User: What surface does this minibinder cover on phosphoglycerate mutase from Xanthomonadales?

Target: MRELLLFRHAEAMSAGPDGRDIERPLSLHGEAQARAAGTWLAEQDAIPDAVLCSPARRAQMTADAVGKSLRVPVPQFLPAIYQATPGDLLTLVENHAPDARRVLLIGHNPGLEQLLALLTEGRSAGARGMSPATIAWIELADDALEPGHGRLRLIWSP

Starting binder: NKEREKRRKEIGKLQQEVIEIYKKLTAEQQKKLKEIALAMDEIVNKEAKKNKDPKKLEELEDLKFFLVILLDKMDDP

The predicted pose of the binder on its target:
Amino acid sequence: MRELLLFRHAEAMSAGPDGRDIERPLSLHGEAQARAAGTWLAEQDAIPDAVLCSPARRAQMTADAVGKSLRVPVPQFLPAIYQATPGDLLTLVENHAPDARRVLLIGHNPGLEQLLALLTEGRSAGARGMSPATIAWIELADDALEPGHGRLRLIWSP
Amino acid sequence: NKEREKRRKEIGKLQQEVIEIYKKLTAEQQKKLKEIALAMDEIVNKEAKKNKDPKKLEELEDLKFFLVILLDKMDDP
Repeated sequence: MRELLLFRHAEAMSAGPDGRDIERPLSLHGEAQARAAGTWLAEQDAIPDAVLCSPARRAQMTADAVGKSLRVPVPQFLPAIYQATPGDLLTLVENHAPDARRVLLIGHNPGLEQLLALLTEGRSAGARGMSPATIAWIELADDALEPGHGRLRLIWSP
Repeated sequence: NKEREKRRKEIGKLQQEVIEIYKKLTAEQQKKLKEIALAMDEIVNKEAKKNKDPKKLEELEDLKFFLVILLDKMDDP
């Protein structure tokens, strides 16, 4: 059984140094959210085989907080996650974690919430959204990153 | 590319202006504006897959950067 944990980065500051979006750090509230998510993942014994993470500062800080609570593989920082469509995200999982049974994917909306809807509801414009630091835990039957064939095991928010 | 970096800084200023206006809107207006931005993002993604002209792809990439960052900020006000 292949598993995909979709993890939206925690709350970020409205601006980063030099006005660059990619450098926006977590807010103080976001840091608390990321710590809570890391603690929760540890409580679930949710040890991933692979971590795919956006290079955005807010995603890096979220991953770092998880690493303090849960033993994880070294994150693969993939620039393509930063502006990824749900299709891009699926391709990234297949290309960079083809043998992983449990992938932790740390990224952004709208790509993550669209992927959640695509896998669990069959279309990208589903009813579910993902607030900051939300983790959606999806179980995938043997073959597939196919629309509508993911089962939402649970969804957690801080 | 320094030209691309300059354009992205200008896009960032526009994104921030839009977000400041967005925060002053009613919840119903915010929902409608988010729906429009999502539809525009879908159009841009479809056009980028079909287009082979490097100049047109660069324009679409800038629009993608604008919309995706805007949408992410709309969800984290």

Expert: Mostly loops. The binder's third helix runs from target Tyr82 and Gln83, past Asn109 and Pro110, to a basic pocket formed by target Arg8, His9 and Arg58. Its first helix reaches target Arg20, and its second reaches target Glu113. These structures and every change in binding are computed predictions, unconfirmed by measurement.

User: I'm curious whether Lys9Ile in the binder leaves the target bound more firmly.

Expert: Yes, far more firmly, as predicted. In the first helix, Lys9 only grazes target Asp18. Isoleucine brushes both Asp18 and Gly19, and the backbone of binder Asp75 gains a hydrogen bond to target Arg8. A compact hydrophobic group may suit this loop, though such light contacts hardly explain so large a gain. This becomes the working design.

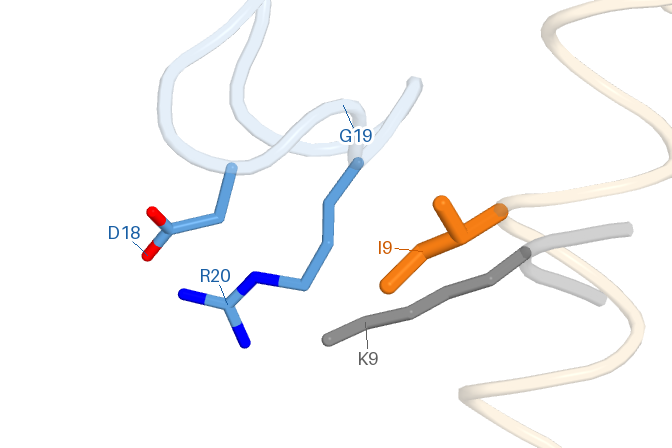
Lys9Ile near target Asp18, Gly19 and Arg20, with the old side chain gray, the new one orange and target residues blue. Dashes in these pictures mark polar contacts in a single prediction; some don't hold up in repeat predictions, and the text doesn't count them.

User: Does Phe65Met impair binding?

Expert: Yes, predicted binding is severely impaired. Both side chains rest on target Tyr82 and Gln83 from the third helix, but binder Ile69 loses Tyr82 and binder Arg8 loses its hydrogen bond to Gln83, despite new contacts elsewhere. The rigid ring probably seats the helix better than flexible methionine.

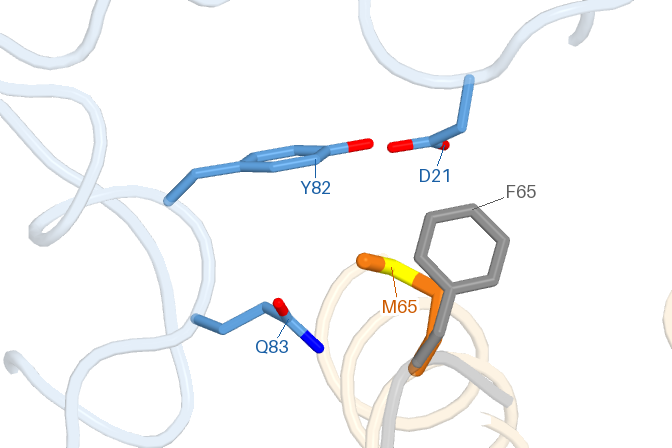
Phe65Met beside target Asp21, Tyr82 and Gln83.

User: Does Glu5Tyr improve binding?

Expert: No, it makes predicted binding much worse. Glu5, in the first helix, lightly touches target Arg20, and the mutant has no reliable modelled placement. Losing a negative charge near that arginine may matter, but there are no new contacts to judge by.

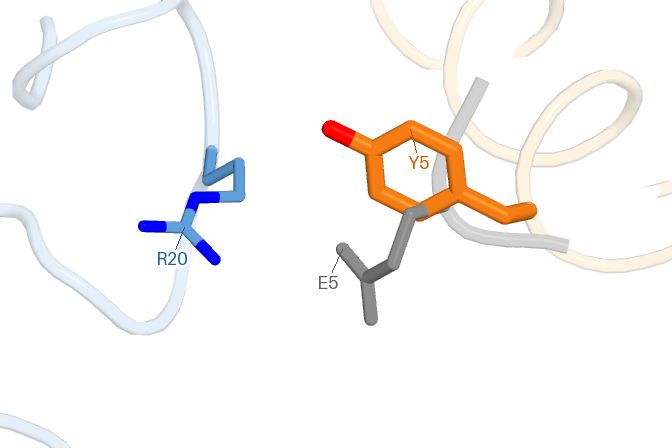
Glu5Tyr and target Arg20.

User: With Glu61Leu, is binding tightened or loosened?

Expert: Seemingly neither, in the prediction. Either side chain only skims target Gln83 from the third helix, suggesting a peripheral position. Binder Arg8 loses its hydrogen bond to Gln83, and binder Asp76 its salt bridge to target Arg8, without evident cost. Glu61 stays.

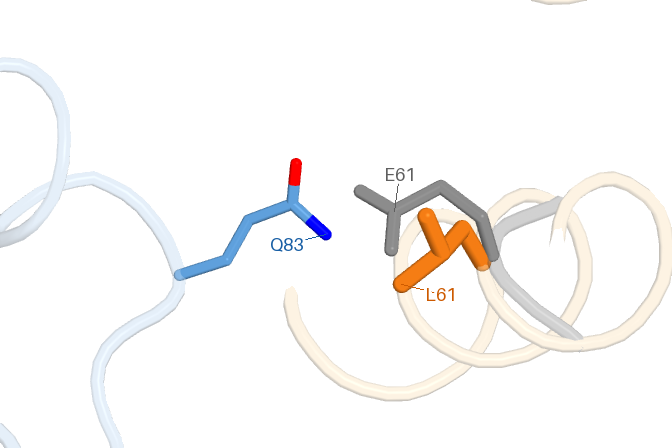
Glu61Leu next to target Gln83.

User: Is it true that Lys64Ala would leave binding unaffected?

Expert: No, binding is expected to drop sharply. Lys64, in the third helix, lies against target Gln83, and the alanine mutant cannot be placed with confidence. Alanine may be too short to support this region, although that contact alone doesn't account for the loss.

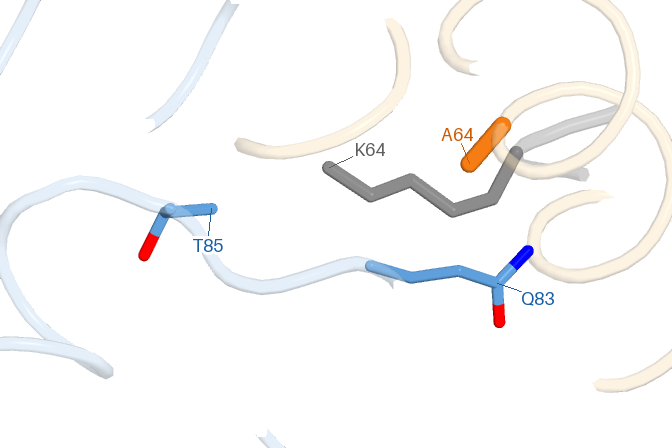
Lys64Ala with target Gln83 and Thr85.

User: Asp41Trp: good idea or bad idea for binding?

Expert: Good idea, predicted affinity rises. Asp41, in the second helix, has no stable partner on the target, whereas tryptophan lies on target Thr85 and Pro110. Binder Asn45 also meets Thr85 and binder Val68 meets Pro110, while binder Lys64 leaves target Gln83. The broad ring plausibly fills a gap that aspartate cannot span. Trp41 joins the working design.

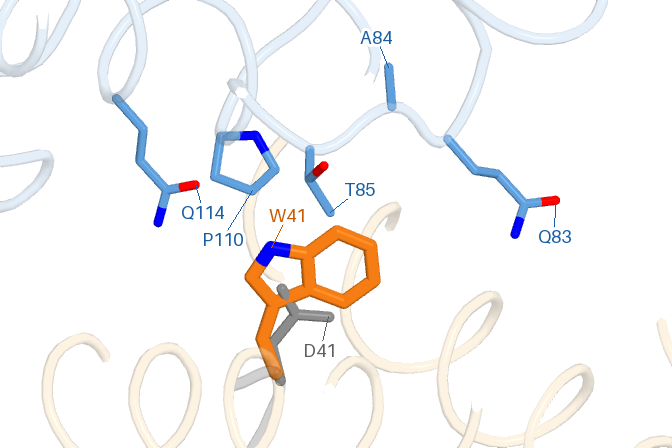
Asp41Trp among target Gln83, Ala84, Thr85, Pro110 and Gln114.

User: I wonder whether Asp72Glu holds the target more firmly than the working design does.

Expert: No, less firmly, by the prediction. From the third helix, Asp72 forms a salt bridge with target Arg8 and hydrogen bonds with His9 and the Asn109 backbone. Glutamate keeps His9 but pairs with target Arg24 and Arg58 instead, and binder Lys34 loses its salt bridge to target Glu113. The charge is unchanged, so the extra length probably spoils the fit.

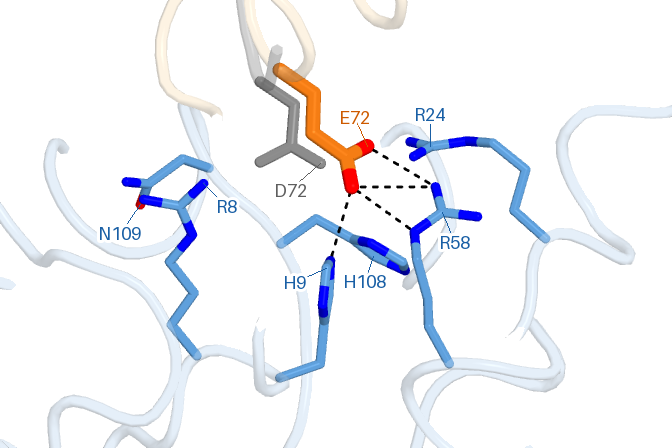
Asp72Glu amid target Arg8, His9, Arg24, Arg58, His108 and Asn109.

User: Does Gly12Thr impair binding?

Expert: No, it improves predicted binding. Gly12 makes no lasting target contact, while threonine reaches from the first helix to rest on target Asp21. That added contact is a likely cause, and replacing glycine may also steady the helix. The substitution is carried forward.

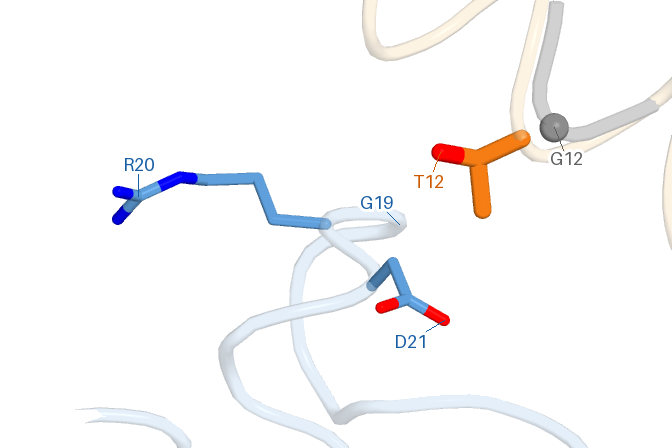
Gly12Thr beside target Gly19, Arg20 and Asp21.

User: Does Asp75Glu improve binding?

Expert: No, it's computed to be roughly neutral. Asp75 ends the third helix, hydrogen bonding to target Asn109 and, through its backbone, to target Arg8, but it sits near the like charge of target Glu113. Glutamate trades these for a salt bridge with that arginine and contact with target Pro132. Binder Asp76 and Pro77 lose those same interactions, so the changes may cancel. Asp75 stays.

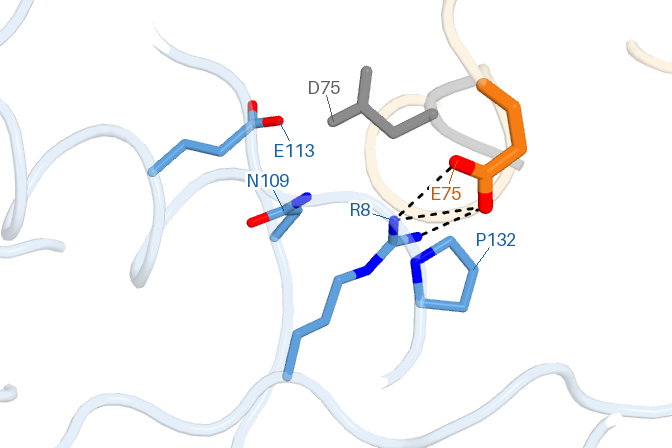
Asp75Glu with target Arg8, Asn109, Glu113 and Pro132.

User: With Lys73Tyr, is binding tightened or loosened?

Expert: Greatly loosened, by the look of the prediction. Lys73, in the third helix, hydrogen bonds to the backbone of target Ser14 and lies along target Arg24 despite their like charges. Tyrosine scarcely reaches either, and binder Ile9, Asp76 and Pro77 lose contacts too. The stiff ring seems to offer nothing in place of lysine's polar interaction.

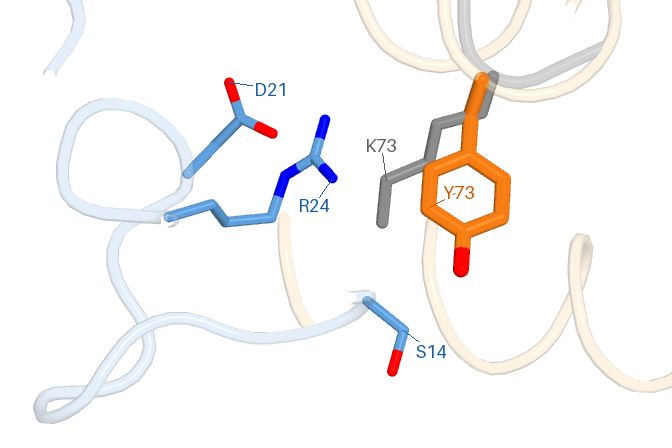
Lys73Tyr near target Ser14, Asp21 and Arg24.

User: Is it true that Asp75Tyr would leave binding unaffected?

Expert: No, modelled binding drops. Tyrosine spreads over target Asn109, Pro110 and Glu113 but gives up aspartate's hydrogen bond to Asn109. Binder Lys34 loses its salt bridge to Glu113, and binder Lys73 its bond to target Ser14. Since glutamate is tolerated here, either the bulk or the missing charge could be responsible.

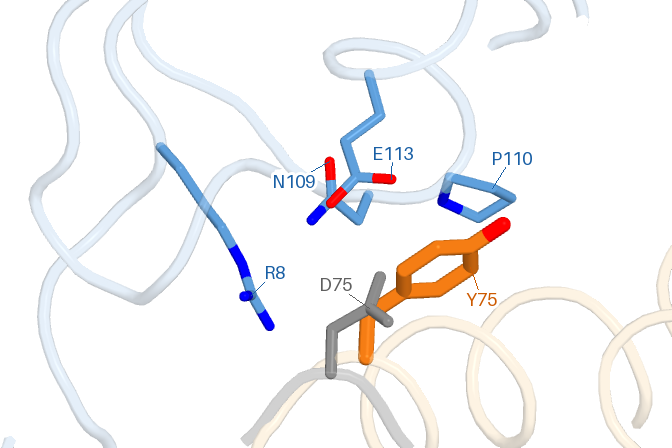
Asp75Tyr alongside target Arg8, Asn109, Pro110 and Glu113.

User: Asp72Leu: good idea or bad idea?

Expert: Bad idea; predicted binding falls steeply, and no dependable bound arrangement emerges. Leucine resembles aspartate in shape, but its side chain cannot bond with target Arg8, His9 or Asn109. Together with the glutamate mutant, this suggests the pocket needs both a negative charge and a short reach.

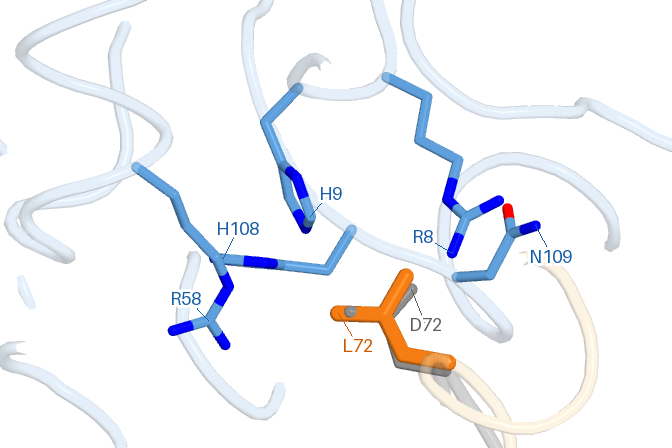
Asp72Leu laid onto the earlier design's pose, with target Arg8, His9, Arg58, His108 and Asn109.

User: I'm curious whether Arg8Phe, in the binder, leaves the target bound more firmly.

Expert: No, about as firmly, as modelled. The binder's Arg8 hydrogen bonds to target Gln83 from the first helix, while phenylalanine finds no consistent contact. That bond appears dispensable, perhaps because water competes for it. The working design keeps arginine.

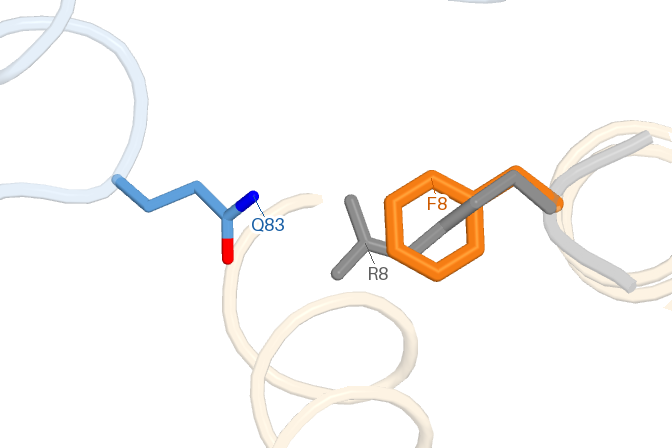
Binder Arg8Phe and target Gln83.

User: Does Gln16Tyr impair binding?

Expert: Yes, predicted binding is impaired. Gln16, in the first helix, just brushes target Ser14. Tyrosine rests on target Ala15 and hydrogen bonds to the Gly16 backbone, but binder Thr12 comes off target Asp21 and binder Lys73 off target Arg24. The ring may win its contacts by displacing more useful ones.

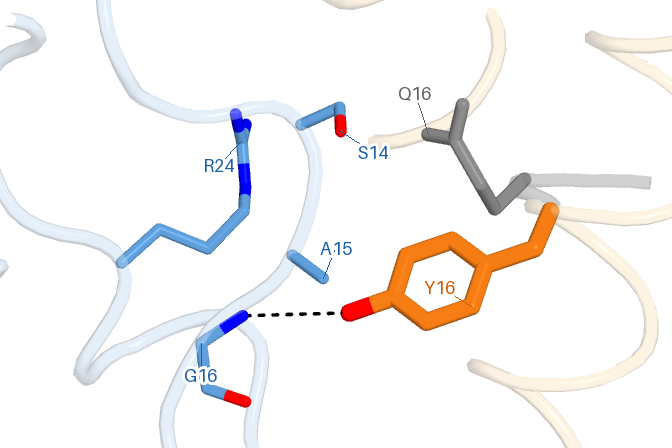
Gln16Tyr near target Ser14, Ala15, Gly16 and Arg24.

User: Does Lys73Asp improve binding?

Expert: No, the prediction is roughly neutral. Aspartate turns the like-charge pairing with target Arg24 into a salt bridge, and binder Gln16 takes over the bond to target Ser14. However, binder Val68 loses target Pro110, binder Ile69 loses target Tyr82, and binder Asp75 loses its backbone bond to target Arg8. Gains and losses seem to balance, and Lys73 stays.

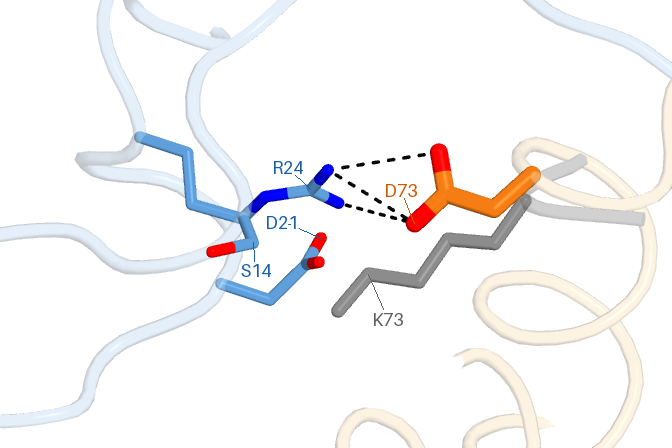
Lys73Asp with target Ser14, Asp21 and Arg24.

User: With Trp41Leu, is binding tightened or loosened?

Expert: Seemingly neither, as computed. Leucine only grazes target Pro110 and lacks tryptophan's contact with target Thr85. Binder Asn45 and Val68 lose their contacts with this patch, but binder Lys64 returns to target Gln83 and hydrogen bonds to its backbone, which may compensate. The earlier gain may therefore reflect replacing aspartate with something hydrophobic more than the ring itself. Trp41 stays.

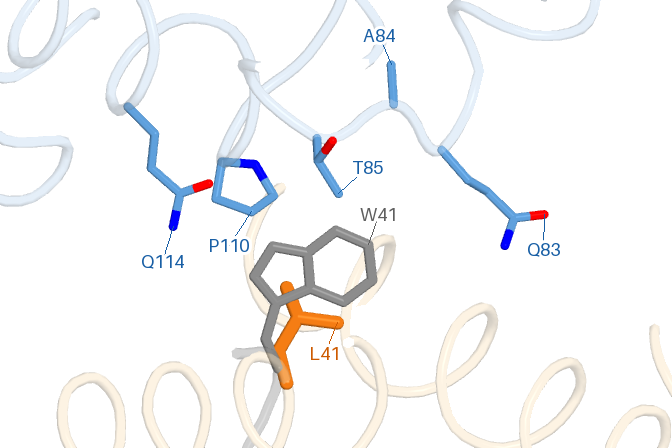
Trp41Leu among target Gln83, Ala84, Thr85, Pro110 and Gln114.

User: Which design comes out best overall?

Expert: The one carrying Lys9Ile/Gly12Thr/Asp41Trp. It is predicted to bind far better than the starting binder, and its interface is modelled with confidence.

Final binder: NKEREKRRIEITKLQQEVIEIYKKLTAEQQKKLKEIALAMWEIVNKEAKKNKDPKKLEELEDLKFFLVILLDKMDDP

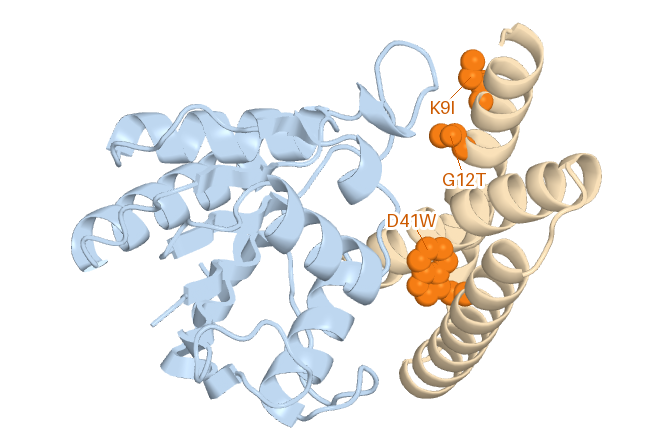
The whole final complex, with the target pale blue, the binder pale orange and the side chains of Lys9Ile/Gly12Thr/Asp41Trp as orange spheres.

User: What does this target want from a binder?

Expert: The predictions favor a third helix with a short acid, Asp72, in the target's basic pocket and an aromatic ring, Phe65, on target Tyr82 and Gln83. Binder Val68, Ile69 and Leu71 add hydrophobic contact, though no mutant tests them. Binder position 75 accepts either acid, and position 73 either lysine or aspartate, each of which finds a polar partner.

Around that core, they favor isoleucine at binder position 9 and threonine at 12, against the target's stretch from Gly19 to Asp21, and tryptophan or leucine at 41, near target Pro110. Binder positions 8 and 61 tolerate the hydrophobic replacements tried, without benefit.

They also favor keeping binder Glu5 and Lys64, and they disfavor lengthening or neutralizing Asp72, methionine at 65, and tyrosine at 5, 16, 73 or 75. A bulkier side chain that adds contacts of its own can still lower predicted binding when other residues lose theirs.